# Designing a minibinder against an ArsR family regulator

A tryptophan on a β-strand is the most distinctive residue of this site on an ArsR family transcriptional regulator from Nonomuraea. The binder is a 90-residue helical protein.

Target: MTERAPECCTPLGSATITDAEAASTAELFKALAHPQRVKILNLLAVNGAAMCVLDIATTLELPQPNASHHLKLLSRAGLLTRQQCGTWAYYGLNHEVLERLSAVTAVTRPAAALGA

Starting binder: GEEEEAAEEFESAFVSIVYKAQREIKELGGDVDLFRETAREASKDHMRRGAPPSKRSLRALFEEILKVLGEKDPELYRVLERVYREAANQ

Predicted structure:
Amino acid sequence: MTERAPECCTPLGSATITDAEAASTAELFKALAHPQRVKILNLLAVNGAAMCVLDIATTLELPQPNASHHLKLLSRAGLLTRQQCGTWAYYGLNHEVLERLSAVTAVTRPAAALGA
Amino acid sequence: GEEEEAAEEFESAFVSIVYKAQREIKELGGDVDLFRETAREASKDHMRRGAPPSKRSLRALFEEILKVLGEKDPELYRVLERVYREAANQ
């Protein structure tokens, strides 16, 4: 049988969350837990297309080691896609992962008790 | 492999020099937008040509940027030329 880690991200409102599902969700949030990584995601979202390290580093005024580190970390976590185009690495948003992450916090408010 | 490592080294060297030059241009009150756009356009042209990630290709890329800056903004030319020259001497 297939031994796959559960897909991120099981909604918080789910009846039960397994240890594996909780770990997968936590790992993804941990990748977001840095201001510069949030700004990288914002830049890619506003740009609407993949960007190379040069564009990201110069726009956000990040030293090359910092930009490279954050991009690799975000890509390994699944938040970014990476494609090598000749000499240049291009990074884009992984929209499927972001959509699943967005769904995690969509906890439904309890309906008010209905009076007659 | 060796090709991916060479590409990473090329990209790292290019981005590091451009970042340093951009930072100094900003500190001098220079035209950061013109500098960044010029570097970006040259890197796209380099990619389109399929130029290999070699020291010769890196030098040619900076010489291309310097040529454009020399025509548009001599202050940006001087900053980039000095930053590039200092990095190449190491």

The structures and binding effects described here, however plausible, are predictions and have not been measured.

The target presents that residue, Trp88, beside a helix carrying Val53, Leu54, Asp55 and Thr58. Every mutation is made in the binder, and each trial is compared with the reference, the best design so far.

## The binder's first helix

Trial 1 combines Glu11Asp and Tyr19Lys. Glu11 rests against target Val53 and Trp88 and hydrogen-bonds to the Ala89 backbone, while Tyr19 covers target Glu61, Leu62 and Pro63. The pair is predicted to be highly detrimental to binding. No reliable pose emerges. Aspartate may be too short to reach the backbone, but either mutation could be responsible.

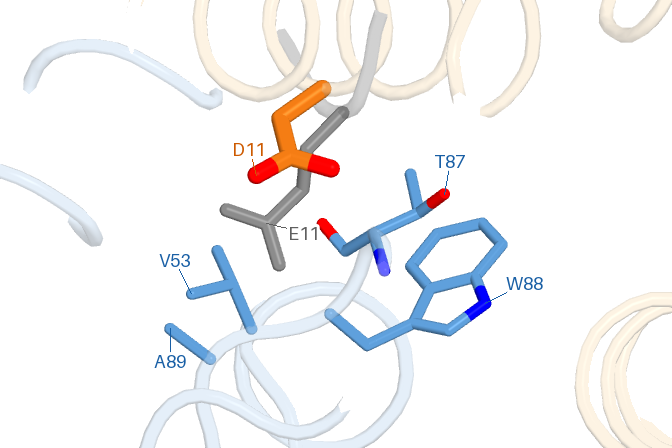
Glu11Asp laid onto the reference pose near target Val53, Trp88 and Ala89, with the old side chain gray, the new one orange and target residues blue. Here and below, any dashes link polar atoms that lie close in one sampled model; only those that persist from model to model count as bonds in the text.

Trial 2 makes Tyr19His alone, over the same three target residues. Predicted affinity falls sharply. Histidine keeps Glu61 and Leu62 but loses Pro63, and the binder shifts, breaking Glu11's hydrogen bond to target Ala89. A polar ring may suit this patch poorly.

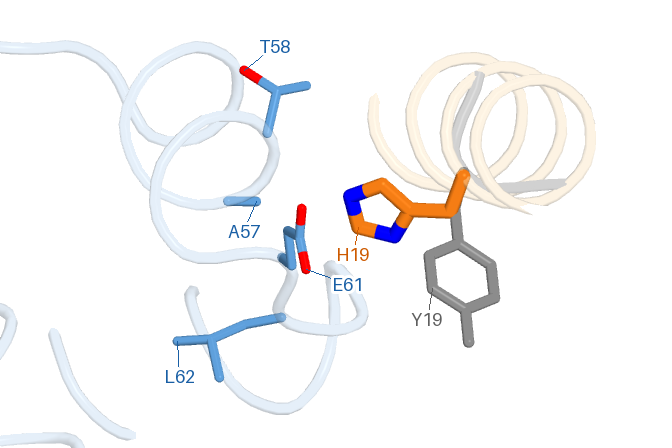
Tyr19His near target Glu61 and Leu62, with the old binder laid onto the new pose.

Trial 3, Val18Gly, removes a side chain that lies against target Leu54. The result is expected to be a much inferior binder, and its placement becomes uncertain. Glycine probably both leaves a hydrophobic gap and loosens the helix.

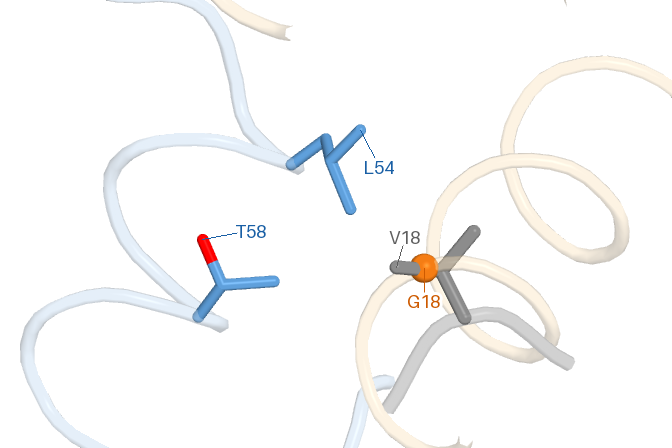
Val18Gly near target Leu54 and Thr58.

## The second helix and its neighbors

Trial 4 pairs Ala39Ser with Pro53Asp, whose original residues only graze target Leu54 and Thr87, respectively. The modelled complex is likely far looser. Ser39 still grazes Leu54, and Asp53 has no lasting contact. These small contact changes do not explain the loss.

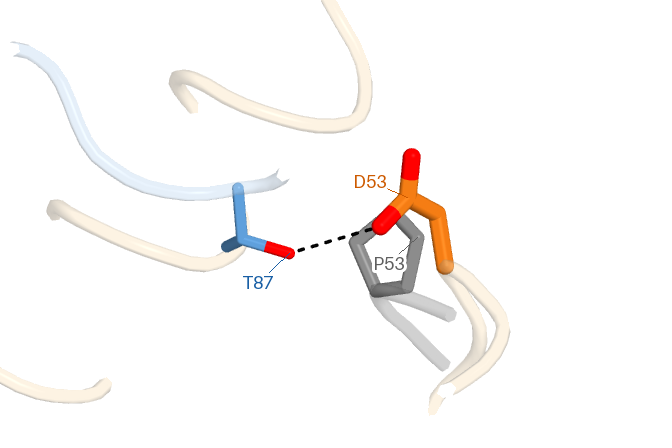
Pro53Asp near target Thr87.

Trial 5, Arg40His, replaces a residue lying against target Asp55. It is predicted to be detrimental. Histidine keeps the contact and adds a hydrogen bond, but a mostly neutral ring probably complements the carboxylate less well than positively charged arginine.

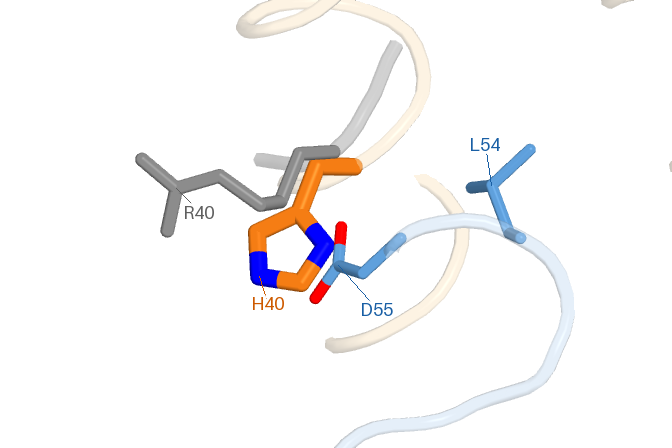
Arg40His near target Leu54 and Asp55.

Trial 6 combines Met47Val and Leu61Met. Both original residues touch target Trp88, and Met47 also reaches Tyr90. Computed affinity is roughly maintained, and the reference stays. Both replacements still meet Trp88. The Tyr90 contact goes, perhaps offset by a new hydrogen bond from binder His46 to target Thr87.

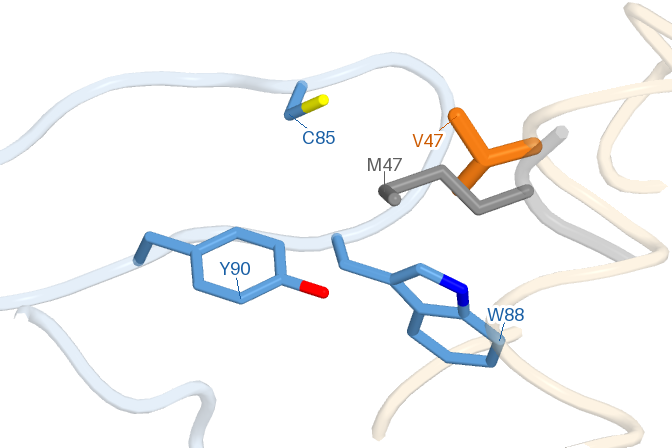
Met47Val near target Cys85, Trp88 and Tyr90.

## Around target Leu54 and Gln64

Trial 7 brings Glu11Tyr and Ala39Leu. Glu11 bonds to the target's Ala89 backbone, and Ala39 skims target Leu54. With these installed, the binder is predicted to be far inferior. It has no dependable pose. Either larger side chain could crowd the interface, and tyrosine also removes the carboxylate.

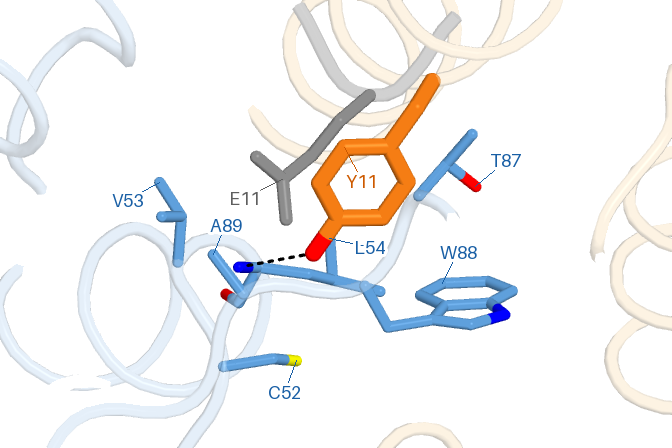
Glu11Tyr near target Val53, Trp88 and Ala89.

Trial 8 joins Val18Tyr, at the contact with target Leu54, to Arg36Lys, at the contact with target Thr58. The predicted complex is much looser, again with no trustworthy pose. Tyrosine may overfill valine's space, although the lysine's effect cannot be separated out.

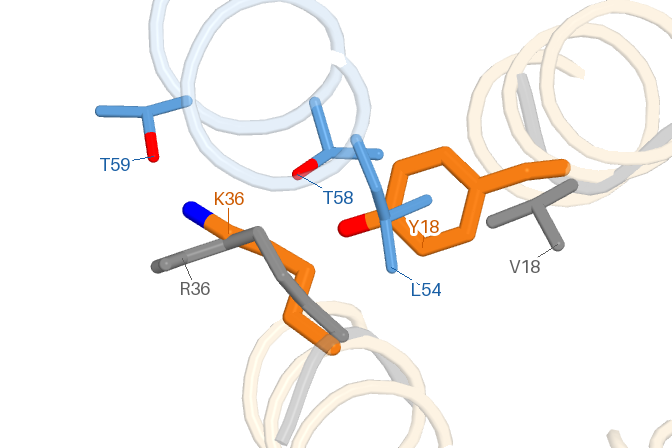
Val18Tyr and Arg36Lys laid onto the reference pose near target Leu54, Thr58 and Thr59.

Trial 9, Ser12Ala, changes a residue that hydrogen-bonds to target Gln64. It is predicted to be beneficial and becomes the reference. Alanine simply nestles against Gln64. Its stronger preference for helices plausibly outweighs a hydrogen bond that must compete with water.

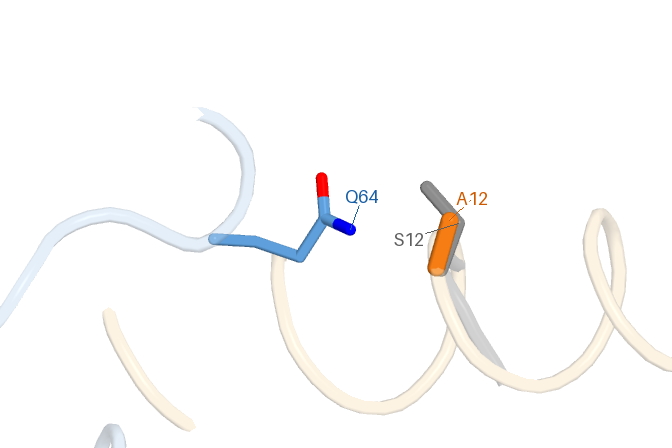
Ser12Ala near target Gln64.

## Around target Trp88

Trial 10 combines Gly1Ser and Met47Gln. Gly1 has no persistent target contact, whereas Met47 now touches target Cys85, Trp88 and Tyr90. Predicted affinity increases, and both mutations are carried forward. Ser1 stays clear of the target, while Gln47 keeps Trp88 and hydrogen-bonds to Tyr90. That bond is an attractive explanation, but neither mutation is tested alone.

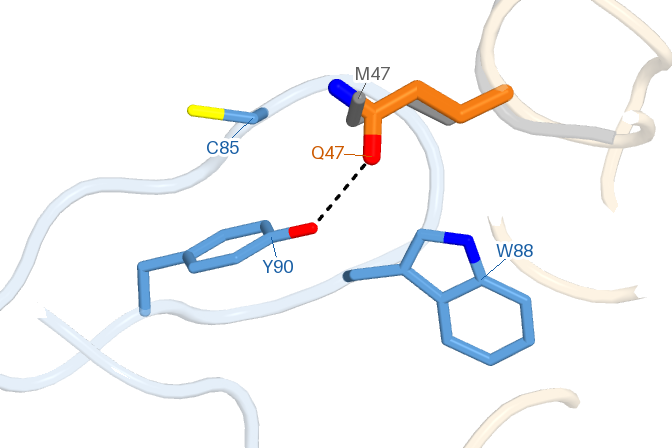
Met47Gln near target Cys85, Trp88 and Tyr90.

Trial 11, Phe14His, alters the ring that spans target Leu54 and Trp88. The variant is expected to be an inferior binder. Histidine touches both, but its smaller, more polar ring probably matches these hydrophobic partners less well.

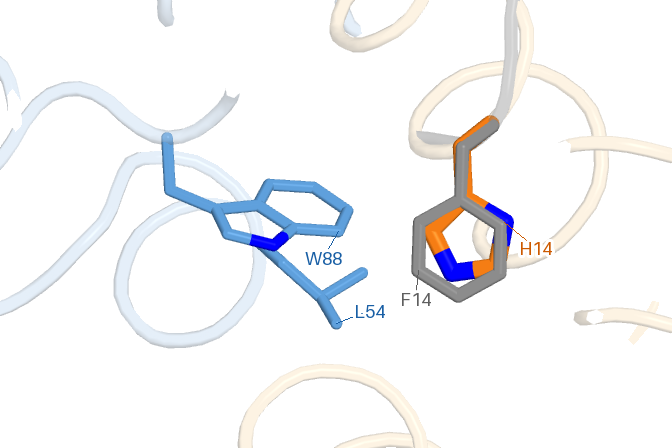
Phe14His near target Leu54 and Trp88.

## The charged and polar contacts

Trial 12 pairs Glu8Asp with Arg40Tyr. In the reference, Glu8 forms a salt bridge with target Lys72, and Arg40 forms one with target Asp55. The modelled complex is likely much looser. Asp8 only brushes target Arg82, Tyr40 lies against Asp55, and binder His46 loses its bond to target Thr87. Losing both salt bridges is a likely cause.

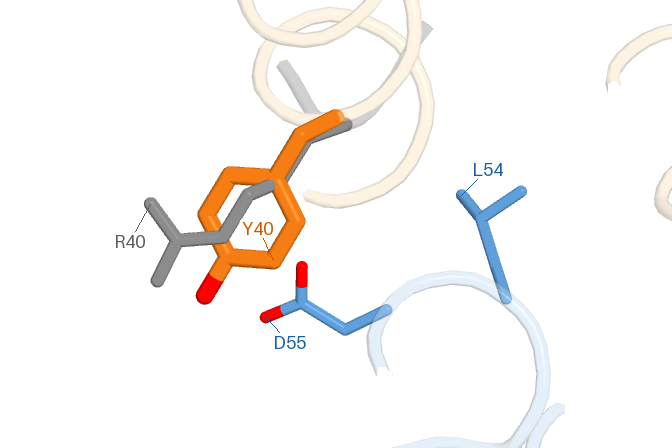
Arg40Tyr near target Leu54 and Asp55.

Trial 13, Lys26Leu, replaces the salt-bridge partner of target Glu61. It is predicted to be strongly detrimental. Leucine hardly reaches the glutamate, suggesting that lysine's charge and length matter here.

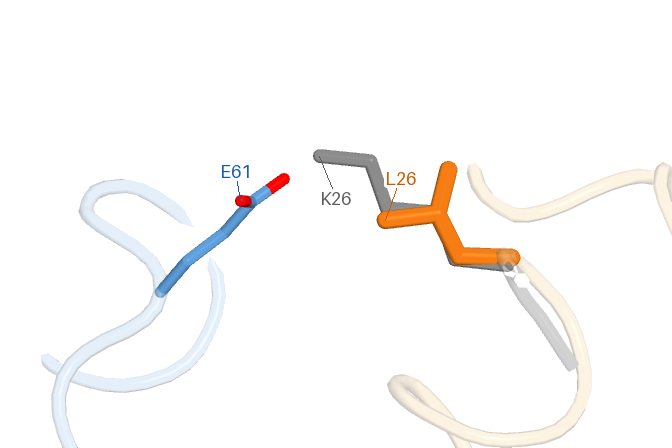
Lys26Leu near target Glu61.

Trial 14, Ala12Ile, enlarges the side chain against target Gln64. Computed affinity decreases. The contact persists, so the cost may come from β-branching, which suits a helix less well than alanine does.

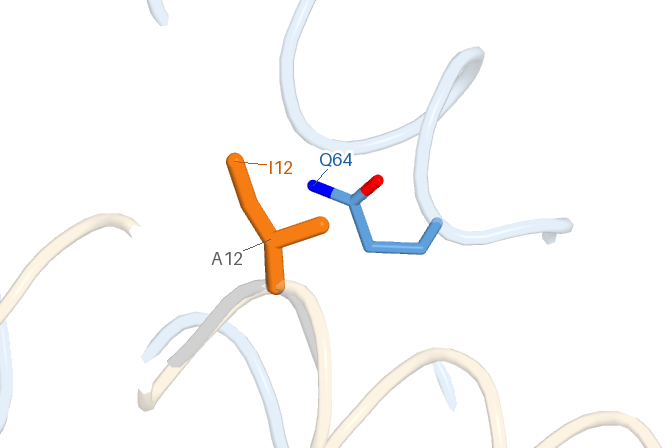
Ala12Ile near target Gln64.

Trial 15 makes Glu8Val and Arg40Thr, at the salt bridges to target Lys72 and Asp55. The binder is predicted to be greatly inferior. Val8 loses steady contact, Thr40 hydrogen-bonds to Asp55, and binder His46 again loses its bond to target Thr87. A neutral hydrogen bond apparently cannot make up for the lost charge pairs.

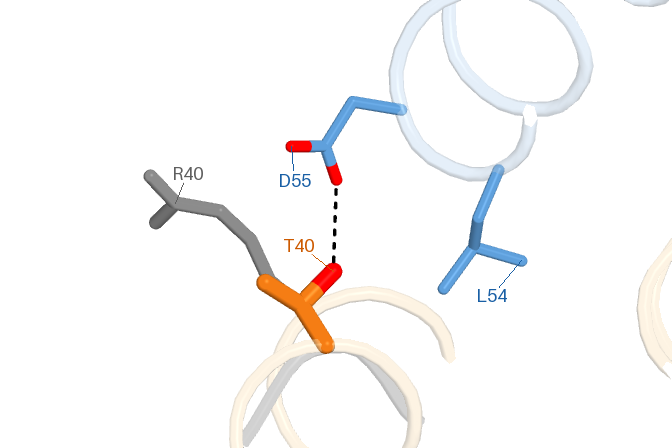
Arg40Thr near target Leu54 and Asp55.

## The target's helices and strand

Trial 16 combines Tyr19Val and Ser43Gln. Tyr19 covers target Glu61, Leu62 and Pro63, while Ser43 touches target Trp88 and bonds to it through the backbone. The predicted complex is tighter, and this variant becomes the reference. Val19 settles against target Ala57, while Gln43 touches target Leu54 and Trp88 and hydrogen-bonds to Tyr90. Binder His46 switches its hydrogen bond from target Thr87 to Trp88. Either mutation may drive the gain, but position 19 evidently need not be aromatic.

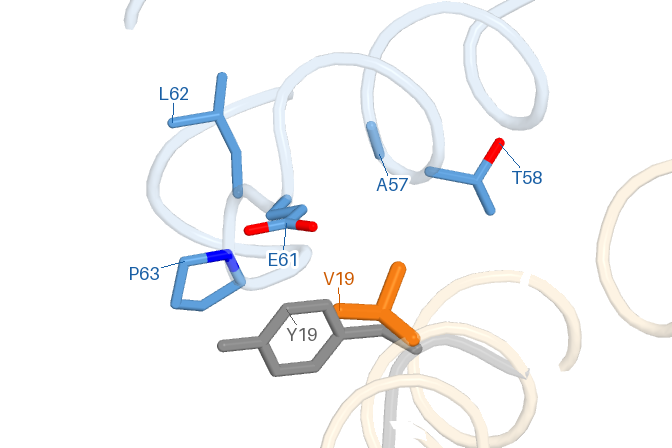
Tyr19Val near target Ala57, Glu61, Leu62 and Pro63.

Trial 17, Ala12Gln, lengthens the residue facing target Gln64. It is predicted to be about neutral, so alanine stays. Glutamine also rests against Gln64. Like alanine, it favors helices more than serine or isoleucine does, which would fit all the results at this position.

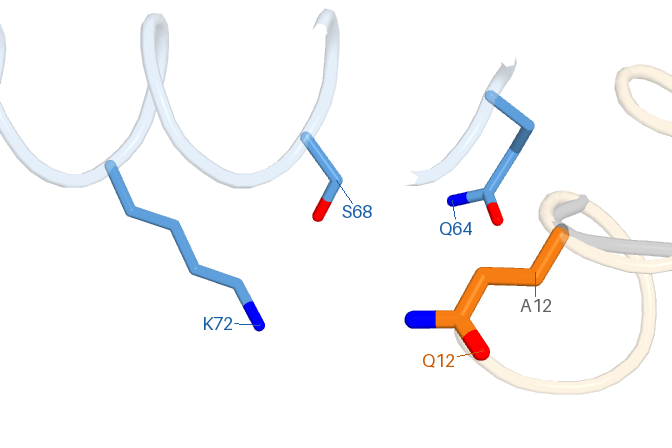
Ala12Gln near target Gln64, Ser68 and Lys72.

## What the target wants

The best design comes from trial 16 and carries Gly1Ser, Ser12Ala, Tyr19Val, Ser43Gln and Met47Gln. Its interface is confidently modelled, and its predicted binding is far better than at the start.

Final binder: SEEEEAAEEFEAAFVSIVVKAQREIKELGGDVDLFRETAREAQKDHQRRGAPPSKRSLRALFEEILKVLGEKDPELYRVLERVYREAANQ

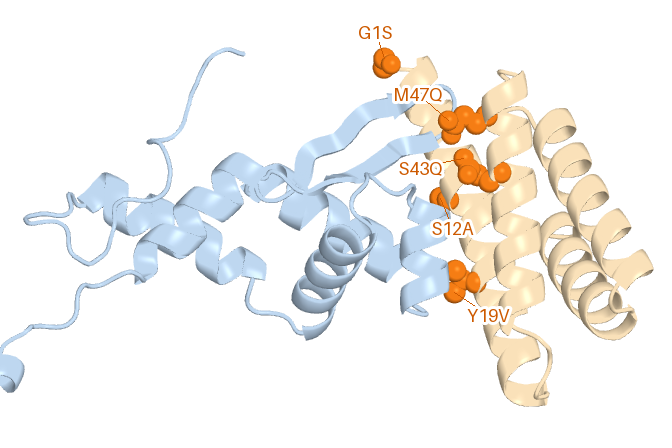
The final complex, with the target pale blue, the binder pale orange and the side chains that differ from the start as orange spheres.

The predictions favor a hydrophobic center, with binder Phe14 across target Leu54 and Trp88 and binder Val18 against Leu54. Around it they favor long charged side chains, with binder Lys26 facing target Glu61 and binder Arg40 facing target Asp55. They also support keeping binder Glu8 for target Lys72 and binder Glu11 for the target's Ala89 backbone, although these two change only alongside other mutations.

Binder position 12 does best with a good helix former, alanine or glutamine. Binder glutamines at 43 and 47, which lie against target Trp88 and bond to Tyr90, and valine at 19 are each favored as part of a pair of mutations.

The predictions argue against histidine at binder positions 14, 19 and 40, glycine at 18, isoleucine at 12, and removing the charges that face the target's acidic residues.